Engineer: The target is a PepSY domain-containing protein from Gammaproteobacteria: MVNKSILLSFLIFTGSFLWAAENKAACENISKAQAVSIAQSAIKGKALSASRSKRGDTVVYRVKVLLENGRVRTILVDGCKGQVIKVD

The starting binder is an antibody Fv: VH: EVQLQQSGPELVKPGASVKISCKASGYTFTFNTVNWVKQSHGKSLEWIGDISAFTGYTSYNQKFKARATLTVDKSSSTAYMELRSLTSEDSAVYYCVKAVFDYELGVQVFVWGTGTTVTVSS VL: DIVMTQSPASLAVSLGQRATISCRASKSLLEFDENWLHWYQQKPGQPPKLLIYLVSNRFSGVPVRFSGSGSGTDFTLNIHPVEEEDVATYYCQHTNPSRLTFGSGTKLEIK

Computed backbone of the complex, before any changes:
Amino acid sequence: MVNKSILLSFLIFTGSFLWAAENKAACENISKAQAVSIAQSAIKGKALSASRSKRGDTVVYRVKVLLENGRVRTILVDGCKGQVIKVD
Amino acid sequence: EVQLQQSGPELVKPGASVKISCKASGYTFTFNTVNWVKQSHGKSLEWIGDISAFTGYTSYNQKFKARATLTVDKSSSTAYMELRSLTSEDSAVYYCVKAVFDYELGVQVFVWGTGTTVTVSS
Amino acid sequence: DIVMTQSPASLAVSLGQRATISCRASKSLLEFDENWLHWYQQKPGQPPKLLIYLVSNRFSGVPVRFSGSGSGTDFTLNIHPVEEEDVATYYCQHTNPSRLTFGSGTKLEIK
């Protein structure tokens, strides 16, 4: 049962499959509010901003925190695992 | 000092399952991800998978995905790894490895458990 | 998937001399403006212990005779001068950012 009709159906299906795979949403299991809370548990201070971006197949949150000494630190939080990646 | 205490040695038959526990003493809020690592008799270290204690989200090495299950009980600060359908090749030391954010270093560091020896024999 | 290969697999070094251990990654480890490469020491019957984090930073309590360098795909651990207590297996390790990837290991012995 291997003929041109199967090949054509396979190509259409393959194209749809690849397109759907390319539209797969980045992993995100936390909210912006949760990312801010996670960042503040790592560094005590007032949250000034939080921005969301996609990095590969996961979401990363950048949270800016104002410390008591007036310094601003940026905390990167993994949106999939809810884990602090780095503090700038 | 934070320690990860693992359950004791396991002697099991081929085809059985094992469930290893990993309990944190001195629990902190910076604990978010627990990794599991296999070390075959003083040789290479092989990542099995991880689980977020915060979200419950799991990731697995494809080699283990069909046979491994990672869980966390947040109330007891205990992580678990179940490995099913054991063979002699699963005889190894298994470590839990907790990711801990170190504010002073500005980076994650990893705290290693005490290790659990699993021996699979007829 | 990132594969990390260490060389040599083992080496014997005289006391007081330099040990040089190489780690090569199949892809660049540069991400978020950092090279996510760490070095661990493991003695028999013990779990690995962190020596160097982010290529060149000594972890608390690690003697200055341990140093790291490199970037991208090529990294080096140096031990100079080598002392008897340094007999161990050394691993490079990468985080992405939560997954642990390990090098093949290098066993250091005293000549």

Where do they meet?

Analyst: The site centres on target Lys81 through Val87, a loop running into a strand, flanked by a helix bearing Ile38 and by strands bearing Arg55, Val60 and Leu76. Binder residues are marked HC or LC for heavy or light chain, numbered sequentially along each; unmarked residues are the target's. Every structure and binding effect here is a computed judgement from a model of the interface, not a measurement.

Engineer: What does HC Ser52→Asp/LC Pro97→Thr do?

Analyst: Predicted binding is far weaker, so the start remains the parent, the design each step builds on. HC Ser52 in CDR-H2 rests against Lys81 and hydrogen-bonds to its backbone, while LC Pro97 in CDR-L3 contacts Ile85. The variant cannot be placed reliably, and neither swap can be singled out.

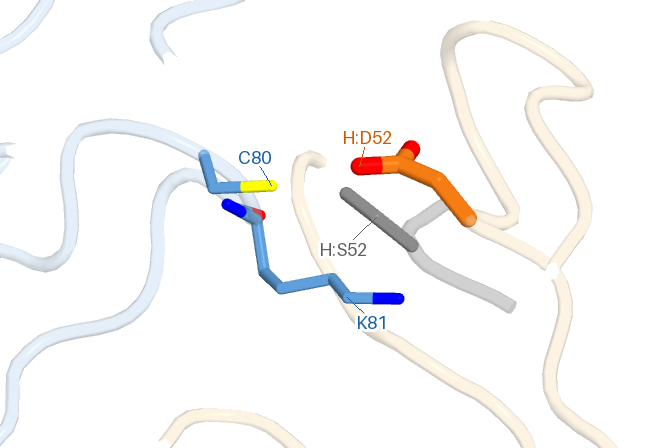
HC Ser52→Asp near Cys80 and Lys81, with the old side chain gray, the new one orange and target residues blue. Each close-up shows one of several predicted models, with close polar atoms joined by dashes; some don't hold up in repeat predictions, and the text doesn't count them.

Engineer: And HC Thr55→Leu/LC Phe32→Glu?

Analyst: That is expected to be a weaker binder. LC Phe32 in CDR-L1 covers Arg55, Val60, Leu76 and Ile85. Glutamate keeps only Val60, adding a hydrogen bond to Ser53 and a salt bridge to Arg62. HC Thr55 lies against Asn29 and Lys81, whereas leucine only grazes the target, and the pose shifts. The new polar contacts apparently cannot repay the lost packing.

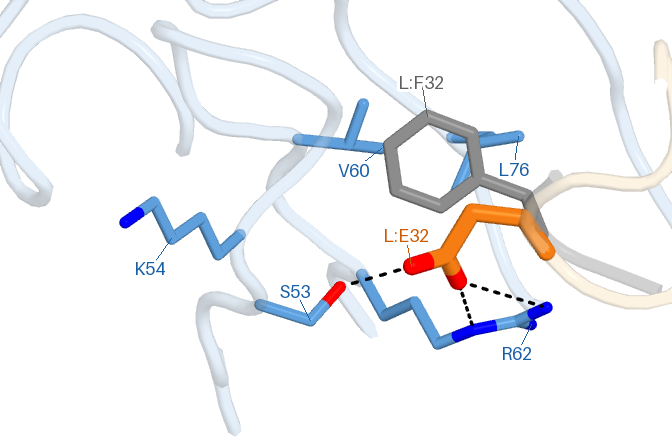
LC Phe32→Glu near Ser53, Val60, Arg62 and Leu76, with the old binder overlaid on the new pose.

Engineer: What about HC Thr33→Ser/HC Gly106→Val?

Analyst: Predicted binding is weaker. Serine in CDR-H1 still hydrogen-bonds to Gln83, and valine in CDR-H3 meets Val87, which glycine only brushed. Elsewhere, packing is lost between HC Gln108 and Gln83 and between LC Phe32 and Ile85, but the contacts offer no clear cause.

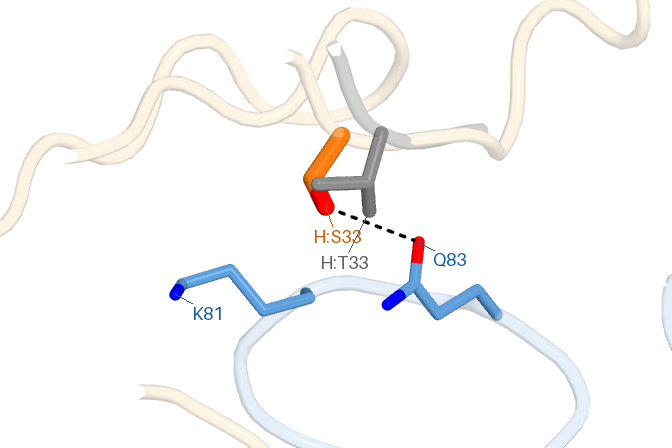
HC Thr33→Ser beside Lys81 and Gln83.

Engineer: How does HC Ala99→Gln fare?

Analyst: Predicted binding is about the same, and the parent stays. The longer CDR-H3 side chain reaches Gln83, which alanine hardly touched, but HC Gln108 stops packing there. One contact seems to replace another.

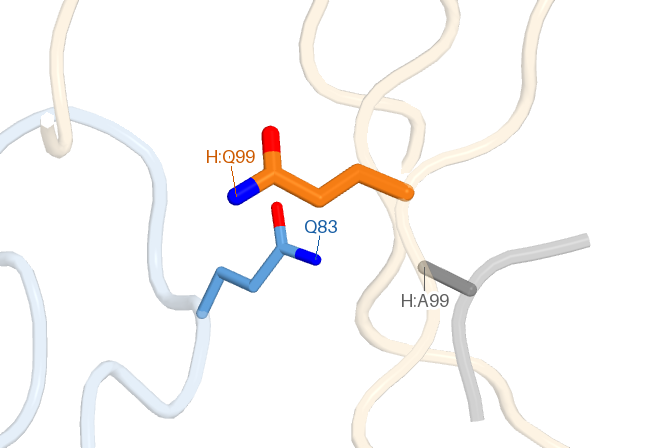
HC Ala99→Gln beside Gln83.

Engineer: And HC Phe54→Gly?

Analyst: It weakens predicted binding. This CDR-H2 ring lies against Ile30 and Ile38, and glycine makes no lasting contact. Other contacts rearrange, but uncovering that hydrophobic patch is the likely cost.

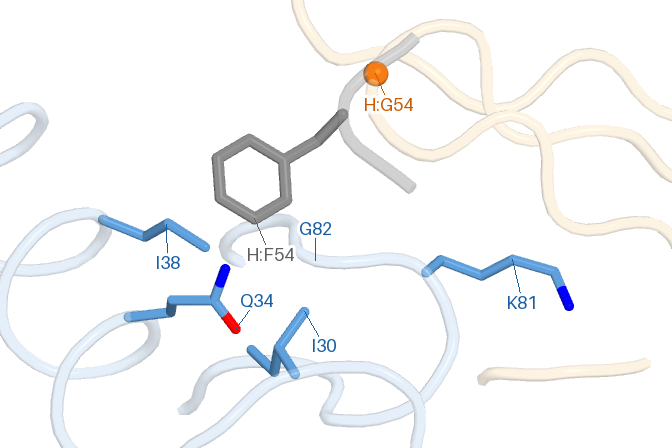
HC Phe54→Gly near Ile30, Gln34 and Ile38.

Engineer: What happens with LC Asp33→Ala?

Analyst: Expected binding is essentially unchanged, so the swap is not kept. The CDR-L1 aspartate only skims Lys86, and alanine has no regular partner. That charge appears to contribute little despite the nearby lysine.

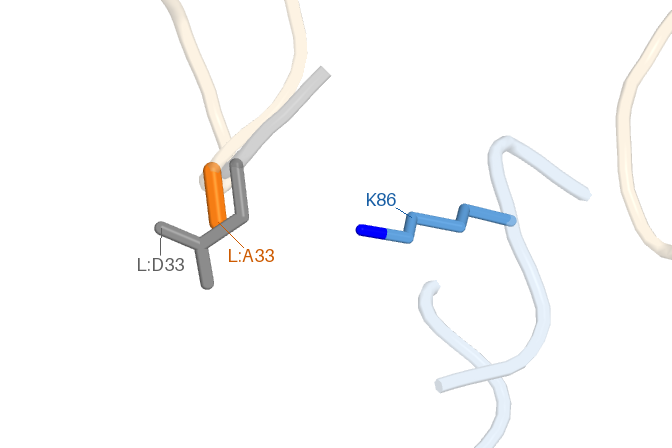
LC Asp33→Ala near Lys86.

Engineer: What about HC Ser52→Tyr?

Analyst: A far weaker binder is expected. No dependable pose emerges, so the new contacts are unknown. A large ring probably cannot fit where serine sits against the Lys81 backbone.

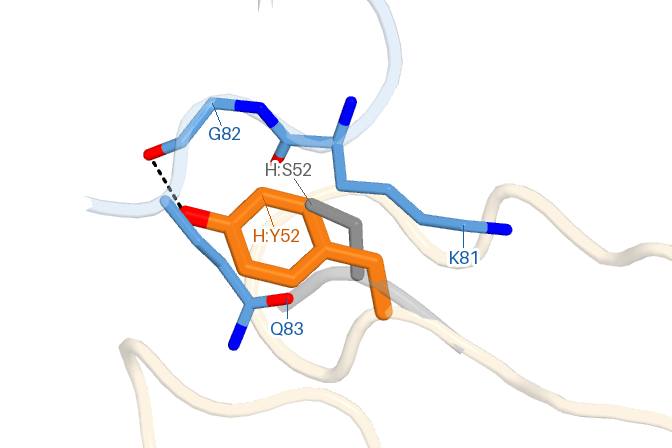
HC Ser52→Tyr near Lys81, Gly82 and Gln83.

Engineer: And HC Ser52→Lys?

Analyst: Predicted binding is again far weaker, with no trustworthy pose. Repulsion from Lys81 could contribute, but tyrosine and the aspartate-containing pair also fare badly. The simpler inference is that this spot needs serine's small size and hydrogen bond.

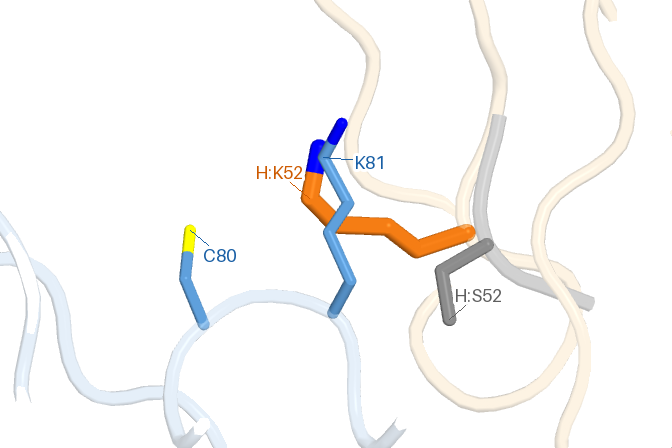
HC Ser52→Lys near Cys80 and Lys81, with the variant overlaid on the earlier design's pose.

Engineer: What does HC Gln108→Pro do?

Analyst: Predicted binding is stronger, and this becomes the parent. The CDR-H3 residue gives up its hydrogen bond and packing with Gln83 to sit against Ile85. Proline suits that nonpolar neighbour and may also stiffen the loop. HC Phe31 gains Ser41 and HC Tyr57 gains Asn29, though both contacts also appear in the neutral LC Asp33→Ala step.

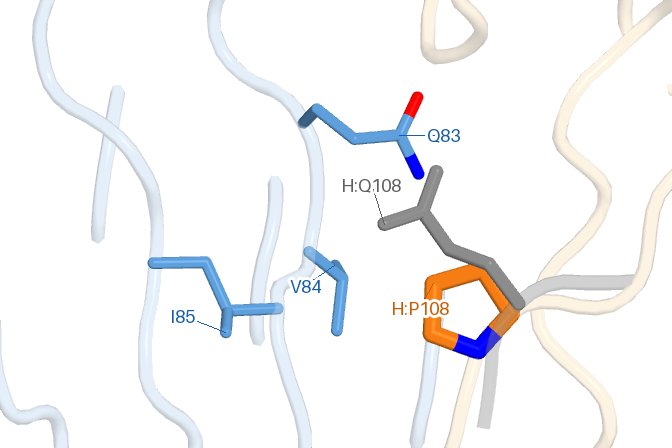
HC Gln108→Pro beside Gln83, Val84 and Ile85.

Engineer: On that parent, how does HC Phe54→Asp/LC Phe32→Met fare?

Analyst: It is expected to be a far weaker binder. Aspartate abandons the ring's contacts with Ile30, Gln34 and Ile38. Methionine preserves most of what LC Phe32 does but misses Val60. Losing HC Phe54 plausibly matters, as it did with glycine, although this step cannot separate the swaps.

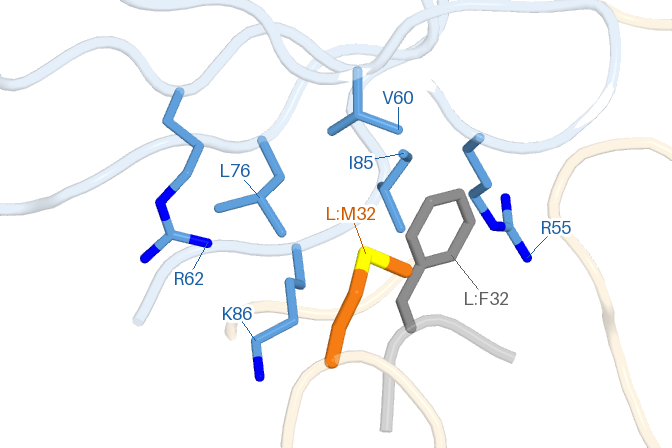
LC Phe32→Met among Arg55, Val60, Leu76, Ile85 and Lys86.

Engineer: And HC Asp50→Trp?

Analyst: Predicted binding is weaker. In CDR-H2, a salt bridge to Lys81 gives way to packing against Cys80 and Lys81, and HC Ser59 loses its hydrogen bond to that lysine. LC Pro97 gains a backbone hydrogen bond there, but Lys81 seems to prefer a charged partner to a bulky one.

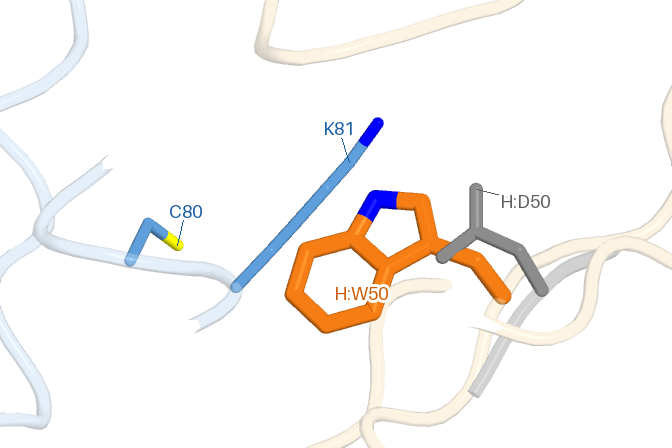
HC Asp50→Trp beside Cys80 and Lys81.

Engineer: What about HC Phe101→Glu/HC Pro108→Phe?

Analyst: The pair gives weaker predicted binding. HC Phe101 in CDR-H3 covers Ala42, Val84 and Val87, while glutamate scarcely reaches the valines. HC Phe108 keeps Ile85 and adds Val84. A charge on that nonpolar patch is a likely penalty, and losing proline's rigidity may be another.

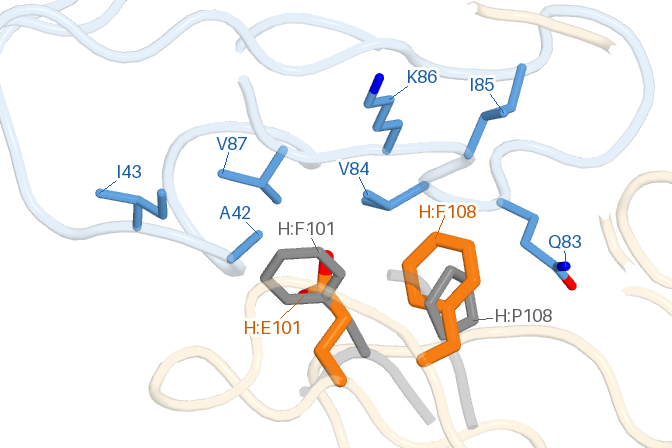
HC Phe101→Glu/HC Pro108→Phe near Ala42, Val84, Ile85 and Val87.

Engineer: How about HC Gly106→Phe/LC Phe32→Thr?

Analyst: Binding is predicted to be far weaker. In this parent, HC Gly106 makes a backbone-to-backbone hydrogen bond with Val87. Phenylalanine trades it for packing against Ile43, Arg73 and Val87. Threonine reduces the broad LC Phe32 footprint to glancing contacts and drops its backbone hydrogen bond to Lys86. Either loss could matter.

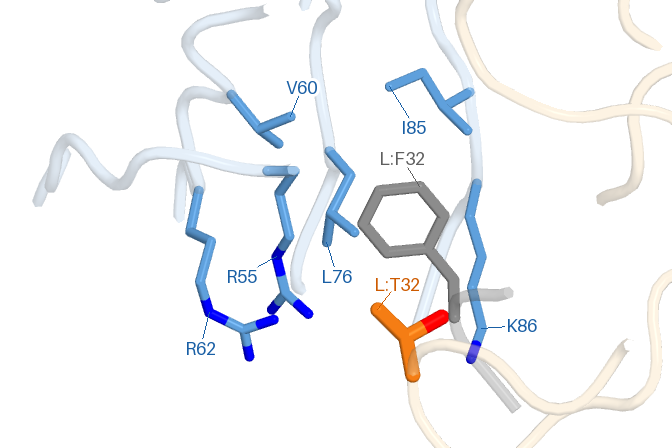
LC Phe32→Thr among Arg55, Val60, Leu76, Ile85 and Lys86.

Engineer: And HC Ala99→Gly/LC Glu34→Pro?

Analyst: That is expected to be a far weaker binder. Neither new residue holds a target contact. HC Ala99 only brushed Gln83, but LC Glu34 formed a salt bridge with Lys86. Its loss is a plausible cause, and proline may also distort CDR-L1, since LC Phe32 leaves Val60. A contribution from glycine cannot be excluded.

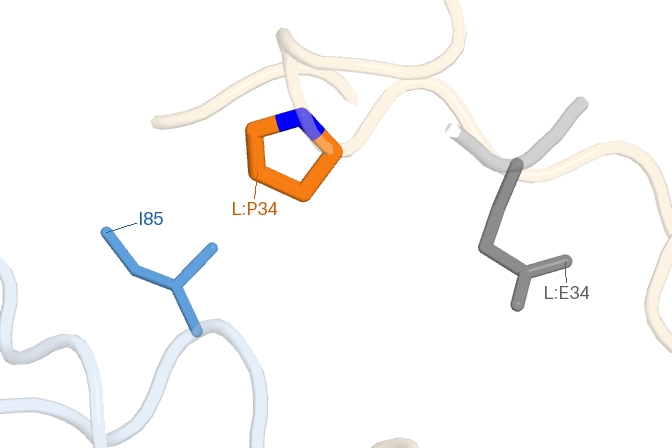
LC Glu34→Pro shown with Ile85, with the old binder overlaid on the new pose.

Engineer: What does HC Phe31→Tyr/HC Tyr103→Arg do?

Analyst: It is expected to be a stronger binder, and both swaps join the parent. Tyrosine in CDR-H1 keeps Ile38 but releases Ser41. In CDR-H3, arginine exchanges packing on Ile43 for hydrogen bonds to the backbone of Ser41 and Ala42. Carbonyls near a helix end suit arginine, which may explain the gain even though HC Pro108 leaves Ile85. Neither swap is seen alone, however.

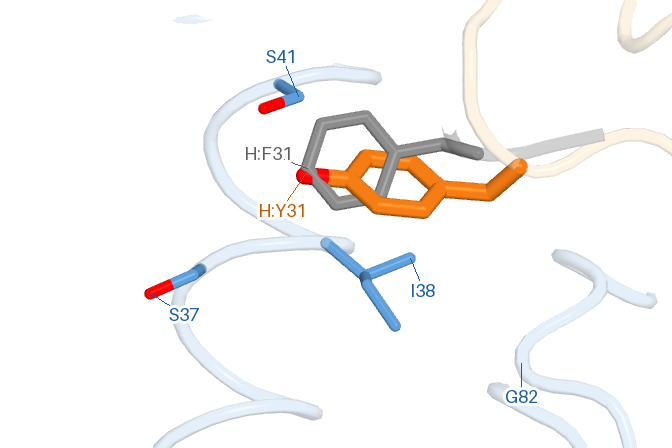
HC Phe31→Tyr near Ser37, Ile38 and Ser41.

Engineer: And HC Val107→Ile/LC Pro97→Leu?

Analyst: Predicted binding is stronger, and both carry forward. Isoleucine contacts Lys86 as valine did. Leucine keeps Ile85, trades Asp78 for Arg55 and Thr58, and adds a backbone hydrogen bond to Lys81. Hydrogen bonds also appear from HC Thr55 to Cys80 and from HC Ala99 to Gln83. Leucine's reach may help, but the credit belongs to the pair.

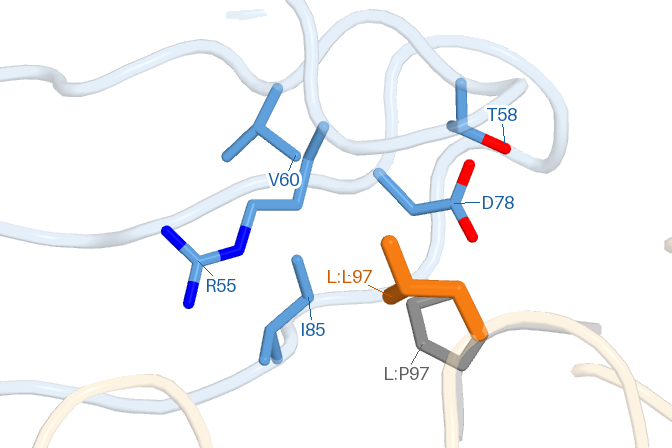
LC Pro97→Leu among Arg55, Thr58, Asp78 and Ile85.

Engineer: Which design comes out best overall?

Analyst: The one carrying HC Phe31→Tyr/HC Tyr103→Arg/HC Val107→Ile/HC Gln108→Pro/LC Pro97→Leu. Its predicted binding is far stronger than the start's, and its interface is modelled with confidence: VH: EVQLQQSGPELVKPGASVKISCKASGYTFTYNTVNWVKQSHGKSLEWIGDISAFTGYTSYNQKFKARATLTVDKSSSTAYMELRSLTSEDSAVYYCVKAVFDRELGIPVFVWGTGTTVTVSS VL: DIVMTQSPASLAVSLGQRATISCRASKSLLEFDENWLHWYQQKPGQPPKLLIYLVSNRFSGVPVRFSGSGSGTDFTLNIHPVEEEDVATYYCQHTNLSRLTFGSGTKLEIK

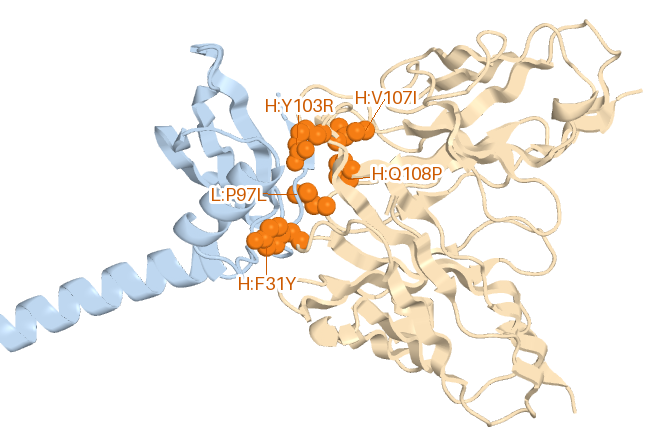
The final complex, with the target pale blue, the binder pale orange and side chains that differ from the start as orange spheres.

Engineer: So what does this target want from a binder?

Analyst: The predictions favor aromatic rings on its hydrophobic patches: HC Phe54 on Ile30 and Ile38, HC Phe101 on Ala42, Val84 and Val87, and LC Phe32 on Val60, Leu76 and Ile85. They favor acidic partners for its lysines, HC Asp50 for Lys81 and LC Glu34 for Lys86. Small residues suit close backbone approaches, with HC Ser52 at Lys81 and HC Gly106 at Val87. Among these, only HC positions 50, 52 and 54 are supported by single swaps.

Predicted gains come from proline at HC 108 and, as pairs, from HC Tyr31 with HC Arg103 by the helix and the larger aliphatic HC Ile107 with LC Leu97 by the strands. The predictions argue against bulk or charge at HC 52, against small or acidic replacements for those three rings, and against giving up either lysine's salt bridge.